# Substitutions in a nanobody directed at a bacterial IclR-family transcriptional regulator

Target, a bacterial transcriptional regulator of the IclR family: MYTKDKTGIVMVGRAMEILDYLAGKDKPVGISEMAKDLSLPKATVFRLLNSLEEWNAVECSENEGYQLGCFLIKLGRSASKDLHLIDICKPYMDRIMKEVDENVNLAIEYENAMLSIYSTYSNSSVLSIKTIPISPMYCSAIGKAALAYYDDEKLAAYFKRQDLRKRTAKTIITREAFEKERERIRESGLAYDDEEYEEGLFCMATPLFNAEGAVVACISVSGGYGRMMAKKEKVAEVLRQAKEFIEIYTESMDRFEL

Starting nanobody, numbered sequentially rather than by an antibody scheme: EVQLVESGGGLVQAGGSLRLSCAASGFTFSENVMYWYRQAPGKQRVVVASILPKGWTWYSNSVKGRFTISRDNAKNTVYLQMNSLKPEDTAVYYCARKEEGSHPADRHWGQGTQVTVSS

A model of the two together, with the target as the first chain:
């Protein structure tokens, strides 16, 4: 069930589920697959998609199925109009990508996950490393950078989640195991995903703070294990430099809500 | 014990110059980010210049081209050369330091030095 709101309109909830489902897919999805995955009748999914398509919230790709439509771009821009963070970060993220030639991602915390809000991609990498729109905090470098600064109560609550899974032998899934990682991140200013999300991937991230010391966003560099390990010290250097300059701007701004 | 001691403040006429110094001790100076902040009467403390361990500098738009931050790692000292001073530059100037990449709560502040620019 998508929502536990007993006073909510069910079909609005189902429309949101379809949009959220499609946001998690990297290819268009047909009605039959969508109906199966959402446990909804095909006729219900079809009617919802028709209504969403009238608003351009979804679109049907020839021979491939449905994907999110341009109306959501308009909504997203309006929802983020008061956030200057992308404009501040972009020049520094572009510089990182030019210096290390790996993917760079900017994310904010959203509902105990990391929402990607801007990315730059390596021009020369042929790896199929994709920026995930929403990533788990416990096993991503960008997520652990923020998670390390949860207070003890919030961190303990986070590790009671039932969806924490060992994705690899290296994945940290308990509060107790994370404590050593938290202290390492706080000490160094850097978080690592050392094949914790997926074997063959190495990612490095740093939190961005406001004047009160709250994490307002995180920046990461991600790539294949071998390439990243060969550049590890350079990646750390350019991330730290970018963080220090970006934080001059975030220190002088009003507090961001995450 | 981290200590930051500012000096070089005072009264100066508009268009004049001052050089602020901040003597540092109690940490590995050459590996720290150094800052100059200022706090004008009735306003919040804001950063005006920063210098990273490797010498990269940042300036606020209000002081760019007029102020120059520098560091002398042999003397554990950061400087702010302030030229073409304006009355709006009147403030208490604070030195600060932080380990590169660390949390802002780890930042240490000096006591501040008064700069007054008369019109």
């Amino acid at each position: 069930m998508y929502t536990k709101d007993k006073t909510g309109i069910v079909m609005v909830g189902r429309a949101m589920e379809i949009l959220d489902y499609l946001a998690g897919k990297d290819k268009p999805v047909g009605i039959s697959e969508m109906a199966k995955d959402l446990s909804l009748p095909k006729a219900t999914v079809f009617r919802l998609l028709n209504s969403l398509e009238e608003w351009n919230a979804v679109e049907c790709s020839e021979n491939e199925g449905y994907q999110l439509g341009c109306f959501l771009i308009k909504l997203g821009r309006s929802a983020s109009k008061d956030l200057h963070l992308i404009d501040i970060c972009k020049p520094y993220m572009d510089r990182i990508m030019k210096e290390v030639d790996e993917n760079v991602n900017l994310a904010i915390e959203y509902e105990n996950a990391m929402l990607s809000i801007y990315s730059t991609y390596s021009n020369s990498s042929v790896l199929s490393i994709k920026t995930i729109p929403i990533s788990p905090m416990y096993c991503s470098a960008i997520g652990k950078a923020a998670l390390a600064y949860y207070d003890d109560e919030k961190l303990a609550a986070y590790f009671k989640r039932q969806d924490l899974r060992k994705r690899t032998a290296k994945t940290i899934i308990t509060r107790e195991a994370f404590e050593k990682e938290r202290e390492r991140i706080r000490e160094s200013g850097l978080a690592y995903d050392d094949e914790e999300y997926e074997e063959g991937l190495f990612c490095m991230a740093t939190p961005l703070f406001n004047a009160e010391g709250a994490v307002v966003a995180c920046i990461s560099v991600s790539g294949g294990y071998g390439r990243m390990m060969a550049k590890k010290e350079k990646v750390a250097e350019v991330l730290r430099q970018a963080k220090e300059f970006i934080e001059i701007y975030t220190e002088s701004m009003d507090r961001f809500e995450l | 014990e981290v200590q930051l001691v500012e000096s070089g403040g005072g009264l100066v006429q508009a268009g004049g110059s001052l050089r602020l110094s901040c003597a540092a001790s109690g940490f590995t100076f050459s590996e720290n980010v150094m800052y100059w902040y200022r706090q004008a009467p009735g306003k919040q403390r804001v950063v005006v210049a920063s210098i990273l361990p490797k010498g990269w500098t940042w300036y606020s738009n209000s002081v760019k081209g007029r102020f120059t931050i520098s560091r002398d790692n042999a003397k554990n000292t950061v400087y702010l050369q302030m030229n073409s001073l304006k009355p709006e530059d009147t403030a208490v100037y604070y030195c600060a330091r932080k380990e590169e990449g660390s949390h802002p709560a780890d930042r240490h502040w000096g006591q501040g030095t008064q700069v007054t620019v008369s019109s």

All structures and outcomes described here come from computational prediction, and none from measurement.

1. The first variant has lysine in place of Leu52, a CDR2 residue that rests against target Gln241, Glu244 and Phe245. It is a far poorer predicted binder than the starting design, which serves as the reference until a variant surpasses it. No reliable pose emerges, probably because a charged amine is costly to bury where leucine covers an aromatic ring.

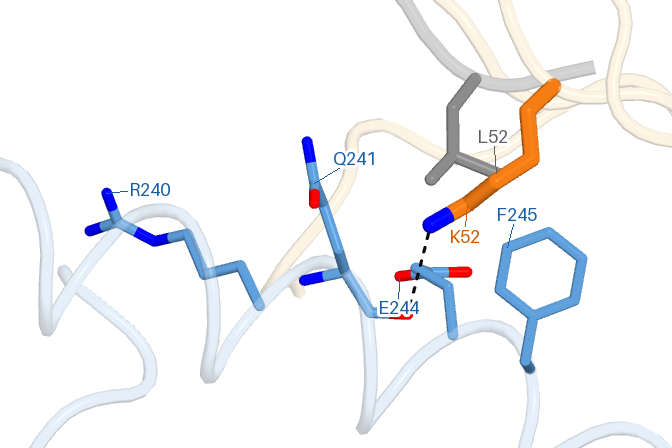
Lysine (orange) in place of Leu52 (gray), with target Arg240, Gln241, Glu244 and Phe245 in blue. These views use one predicted model apiece and draw its polar contacts as dashes; a bond that most other predictions lack is treated as absent in the text.

2. Methionine in place of Trp58 (CDR2) is combined with leucine in place of Arg107 (CDR3). The tryptophan lies against target Phe245, Ile248 and Tyr249 and hydrogen-bonds to the last, while the arginine forms a salt bridge with target Glu251. The pair is predicted to be severely damaging and is dropped. The complex cannot be modelled with confidence; loss of the broad indole surface, the charge pair or both may be responsible.

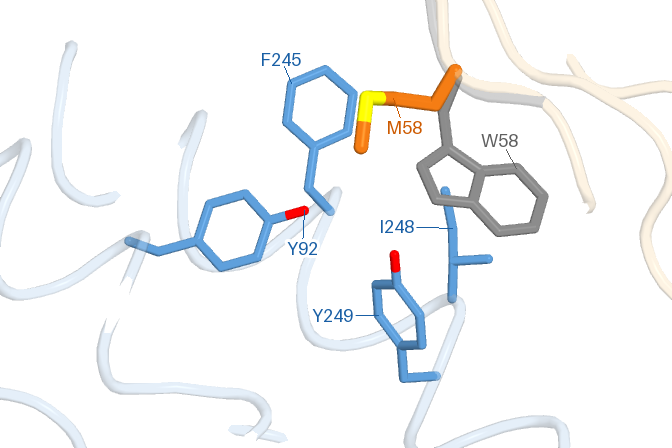
Methionine in place of Trp58, superposed on the reference pose, with target Tyr92, Phe245, Ile248 and Tyr249.

3. Serine stands in place of Gly101, whose backbone in CDR3 hydrogen-bonds to target Glu244. The result is a poorer predicted binder, and glycine stays. The variant has no dependable pose, but the loop may need glycine's conformational freedom or small size to bring its backbone up to the carboxylate.

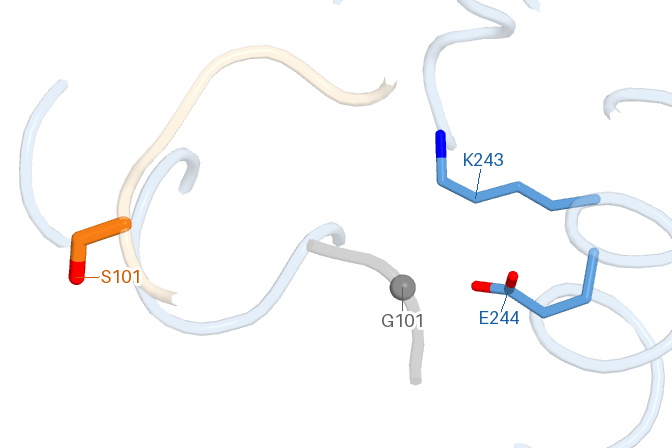
Serine in place of Gly101, superposed on the reference pose, with target Lys243 and Glu244.

4. This variant carries arginine in place of Glu99, a CDR3 residue that only grazes target Glu244. It is a far better predicted binder and becomes the reference. Arg99 lies against target Glu187 and hydrogen-bonds to its backbone, although binder Trp58 loses its hydrogen bond to target Tyr249 and binder Glu100 its packing against target Glu244. The gain may reflect the removal of a negative charge near an acidic surface at least as much as the new contacts.

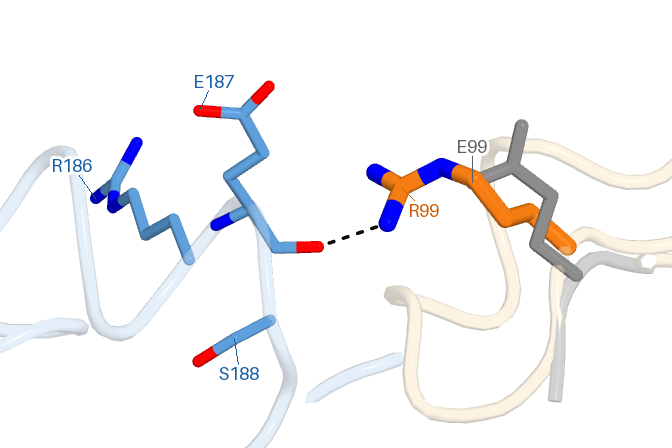
Arginine in place of Glu99, with target Arg186, Glu187 and Ser188.

5. Two CDR3 substitutions come together: aspartate in place of Glu100, which contacts target Arg240, and alanine in place of Ser102, which brushes target Phe209 and Glu244. They are predicted to be tolerated, and the reference stands. Asp100 still meets Arg240, and Ala102 remains peripheral. The backbone hydrogen bond of binder Gly101 disappears, perhaps offset by new packing of binder Tyr35 against target Glu244 and a salt bridge from binder Lys98 to target Glu247.

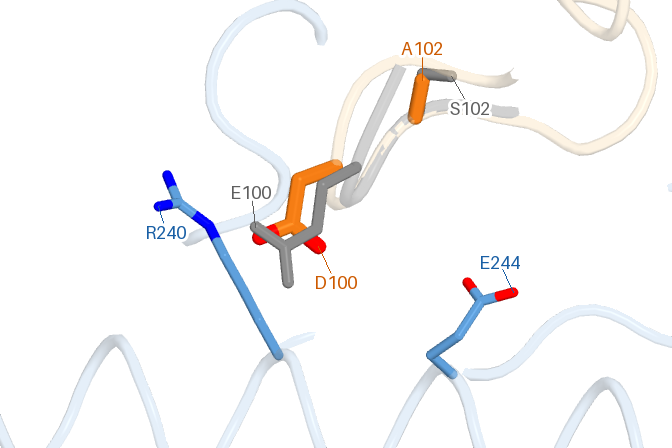
Aspartate in place of Glu100 and alanine in place of Ser102, with target Arg240 and Glu244.

6. In CDR2, arginine appears in place of Lys54, which leans on target Glu237. Predicted binding is essentially unchanged, so the substitution is not kept. Arg54 preserves the contact and adds a salt bridge to the same glutamate, a pairing that may be worth little if water competes for both charges.

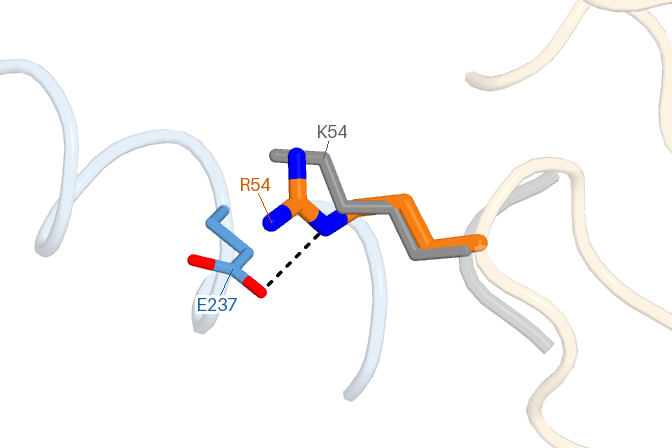
Arginine in place of Lys54, with target Glu237.

7. Proline in place of Arg99 accompanies asparagine in place of His103, both in CDR3. The arginine engages target Glu187; the histidine touches target Tyr149, Phe209 and Gly213 and hydrogen-bonds to the Gly213 backbone. The variant is an equivalent predicted binder and does not replace the reference. Asn103 keeps all of the histidine's contacts except that with Tyr149, whereas Pro99 gives up Glu187 and scarcely reaches target Glu244. This suggests that avoiding glutamate at position 99 matters more than having arginine there.

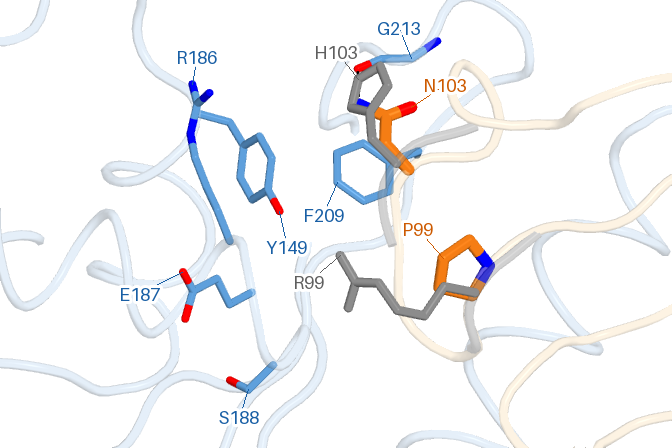
Asparagine in place of His103 and proline in place of Arg99, with target Tyr149, Glu187, Phe209 and Gly213.

8. Here the binder has tyrosine in place of Trp58, which covers target Phe245, Ile248 and Tyr249, and histidine in place of Gly101, whose backbone bonds to target Glu244. A far poorer predicted binder results, and neither substitution is retained. No trustworthy pose is available. A smaller ring on the hydrophobic patch and added bulk in CDR3 are both plausible causes.

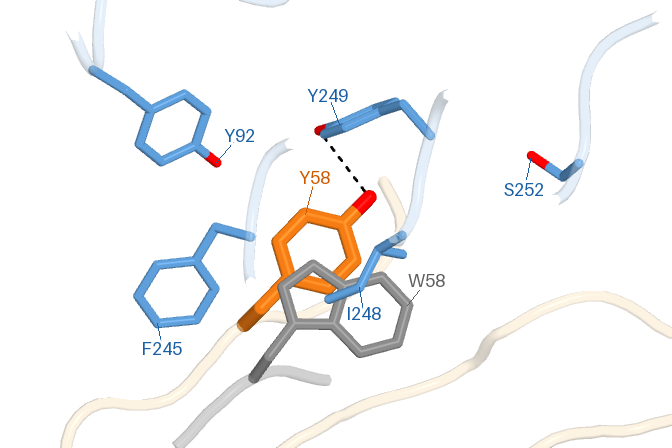
Tyrosine in place of Trp58, with target Tyr92, Phe245, Ile248, Tyr249 and Ser252.

9. Tyrosine in place of Trp58, over the same hydrophobic patch, is now paired with phenylalanine in place of Lys98, a CDR3 residue salt-bridged to target Glu244. The combination is predicted to be strongly damaging and is discarded. The binding geometry is again uncertain. Tyr58 is suspect because it recurs, but it is never tested alone, and phenylalanine cannot supply the lysine's charge.

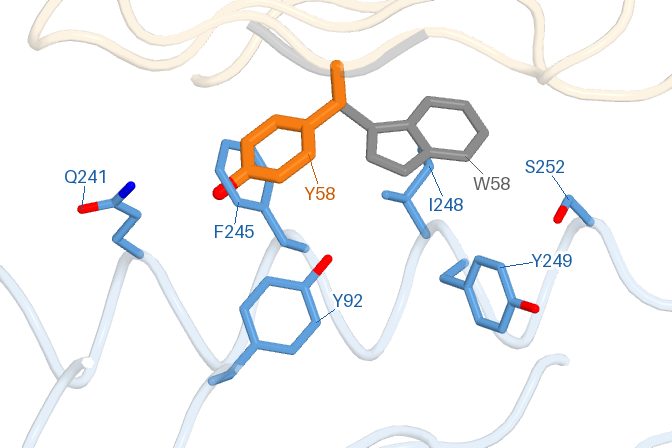
Tyrosine in place of Trp58, superposed on the reference pose, with target Gln241, Phe245, Ile248 and Tyr249.

10. CDR2 receives valine in place of Ser50, which hardly reaches target Ile248, and glutamate in place of Trp56, which lies on target Gln241 and Phe245. Together they are predicted to be advantageous, giving a new reference. Val50 packs against Ile248, and Glu56 forms a salt bridge with target Arg95 while still touching Phe245. Binder Lys54 regains a salt bridge to target Glu237, Trp58 its hydrogen bond to target Tyr249, and Glu100 its contact with target Glu244. Binder Tyr35 and Val47 leave Ile248, and Arg99 no longer packs against target Glu187. Closer hydrophobic fit and charge pairing could each contribute, but their shares cannot be separated.

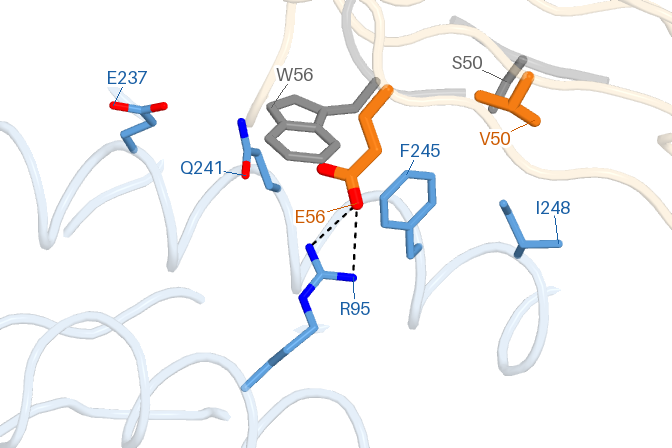
Glutamate in place of Trp56 and valine in place of Ser50, with target Arg95, Gln241, Phe245 and Ile248.

11. The next substitution is proline in place of His103, which contacts target Tyr149, Phe209 and Gly213 and bonds to the glycine's backbone. It is predicted to be tolerated, with histidine remaining in the reference. Pro103 touches only Phe209, while binder Pro104 picks up target Ala211. The hydrogen bond thus seems dispensable, at least while the loop keeps some nonpolar contact here.

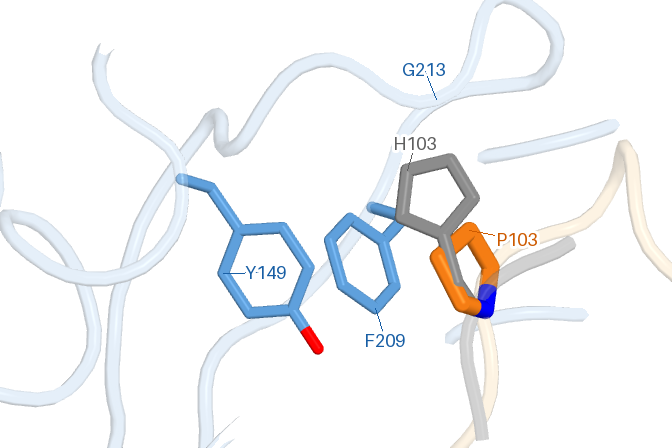
Proline in place of His103, with target Tyr149, Phe209 and Gly213.

12. Glutamate in place of Gly101, the backbone partner of target Glu244, is joined by valine in place of His103, the neighbour of target Tyr149, Phe209 and Gly213. This variant is a much poorer predicted binder and is set aside. Glu101 contacts target Ser188 instead of Glu244, and Val103 retains packing against Phe209 and Gly213. Binder Glu56 gains contact with target Gln241, but Arg99 loses its bond to target Glu187 and Glu100 its contact with target Arg240. Since position 103 accepts other residues, the likelier cause is Glu101, which brings bulk and negative charge to an acidic region.

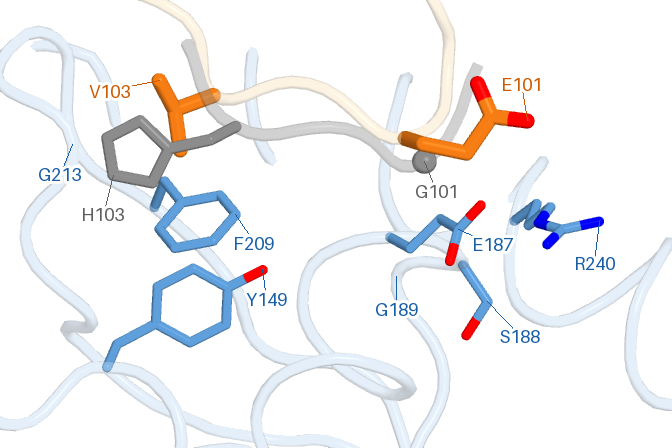
Valine in place of His103 and glutamate in place of Gly101, with target Tyr149, Ser188, Phe209, Gly213 and Arg240.

13. This variant has arginine in place of Tyr35, a CDR1 residue in marginal contact with target Glu244, and asparagine in place of Lys54, which is salt-bridged to target Glu237. It is a better predicted binder, and both substitutions pass into the reference. Arg35 forms a salt bridge with target Glu251, whereas Asn54 leaves Glu237 and merely skims target Gln241. The new charge pair plausibly outweighs the old one, although neither substitution is tested alone.

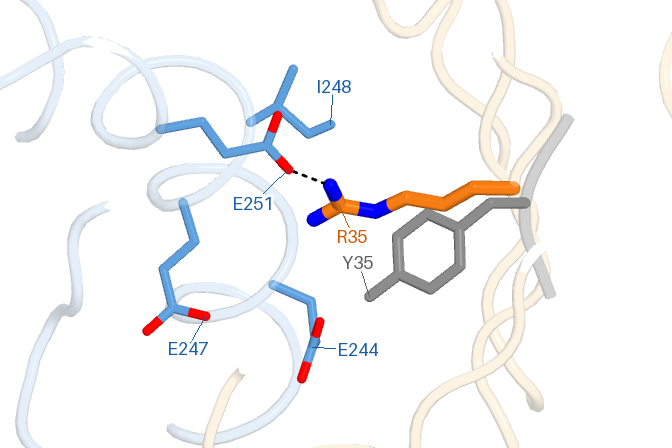
Arginine in place of Tyr35, with target Glu244, Glu247, Ile248 and Glu251.

14. Serine is introduced in place of Glu56, which pairs with target Arg95 and touches target Phe245. The change is predicted to be neutral and is not carried forward. Ser56 keeps the Phe245 contact without the salt bridge, implying that this bridge is not the main source of the gain in variant 10.

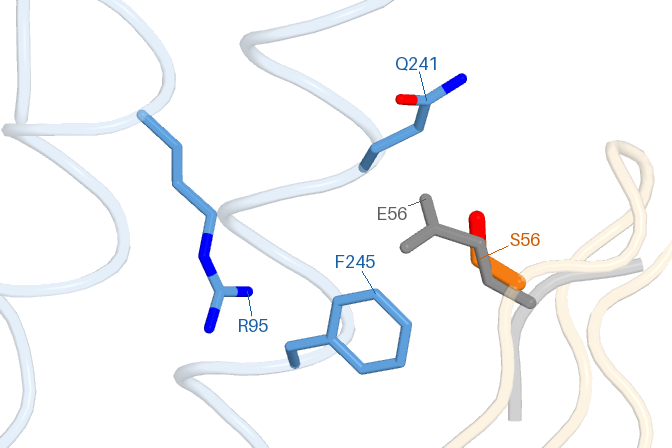
Serine in place of Glu56, with target Arg95, Gln241 and Phe245.

15. Two charges are reversed, with arginine in place of Glu56, the partner of target Arg95, and glutamate in place of Arg99, which bonds to the backbone of target Glu187. The exchange is predicted to be damaging, and the reference holds. Arg56 hydrogen-bonds to target Gln241 and touches target Phe245, but also sits against the like-charged Arg95; Glu99 makes only glancing contact with target Glu244. Repulsion at either site could explain the loss, and an effect at position 99 would agree with variant 4.

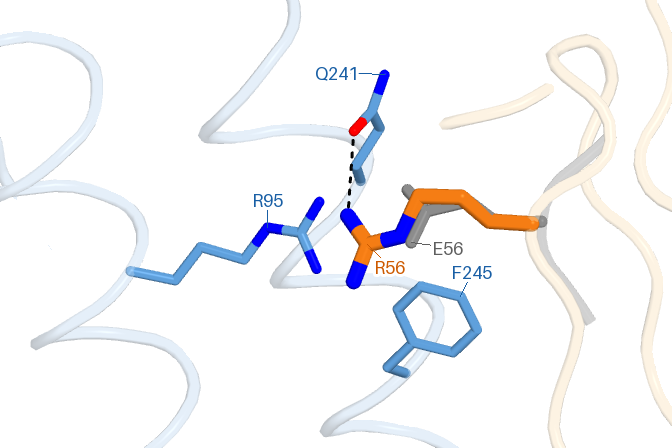
Arginine in place of Glu56, with target Arg95, Gln241 and Phe245.

16. CDR1 carries lysine in place of Val33, which sits against target Glu244. The variant is a far poorer predicted binder, so valine is retained. No convincing pose is obtained. Although lysine complements the glutamate in charge, the space may suit only a short side chain, and binder Lys98 already supplies a positive partner.

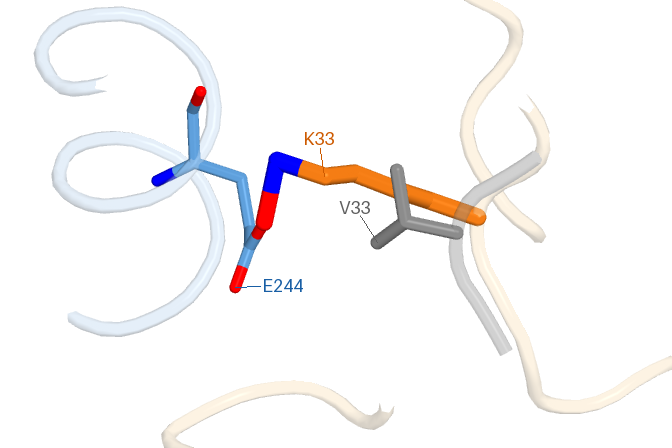
Lysine in place of Val33, with target Glu244.

17. Tryptophan stands in place of Thr57, a CDR2 residue at the fringe of target Phe245. The substitution is predicted to be tolerated and leaves the reference as it is. Trp57 makes similarly scant contact, probably because this side chain points away from the surface that its two neighbours engage.

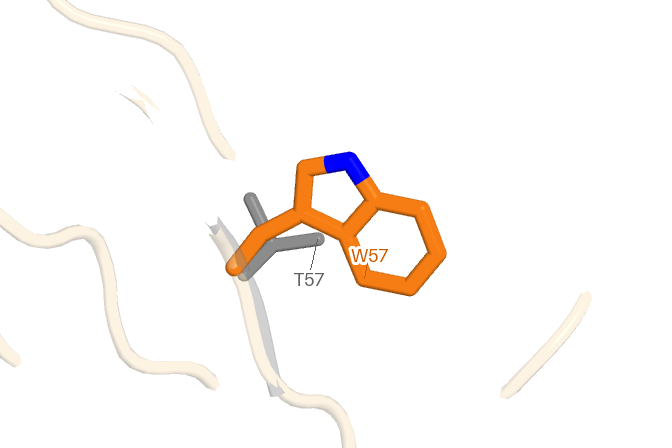
Tryptophan in place of Thr57, with no target residue near enough to be drawn.

The best design overall is variant 13, a far better predicted binder than the starting nanobody. It carries arginine in place of Tyr35, valine in place of Ser50, asparagine in place of Lys54, glutamate in place of Trp56 and arginine in place of Glu99, and its interface is modelled with confidence.

Final sequence: EVQLVESGGGLVQAGGSLRLSCAASGFTFSENVMRWYRQAPGKQRVVVAVILPNGETWYSNSVKGRFTISRDNAKNTVYLQMNSLKPEDTAVYYCARKREGSHPADRHWGQGTQVTVSS

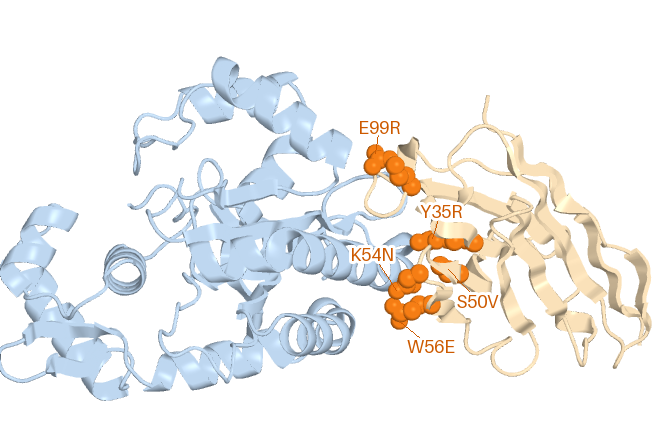
The whole final complex, with the target in pale blue, the binder in pale orange and side chains that differ from the start as orange spheres.

The predictions favor a binder that covers the helical patch of target Phe245, Ile248 and Tyr249 with nonpolar side chains: leucine at 52, tryptophan at 58 and probably valine at 50. Around this patch they favor positive charge facing the target's glutamates, with binder Lys98 at target Glu244, Arg35 at target Glu251 and Arg99 near target Glu187, although an uncharged residue may also serve at 99. The evidence for positions 35, 50, 58 and 98 comes only from paired substitutions. Close to target Glu244, the binder's compact Val33 and Gly101 are preferred. Binder positions 54, 56, 57 and 103 allow more variety, and an added salt bridge does not by itself ensure better predicted binding. The predictions argue against lysine at 33 or 52, glutamate at 99, a side chain at 101 and, less certainly, a smaller residue at 58 or a positive charge at 56 beside target Arg95.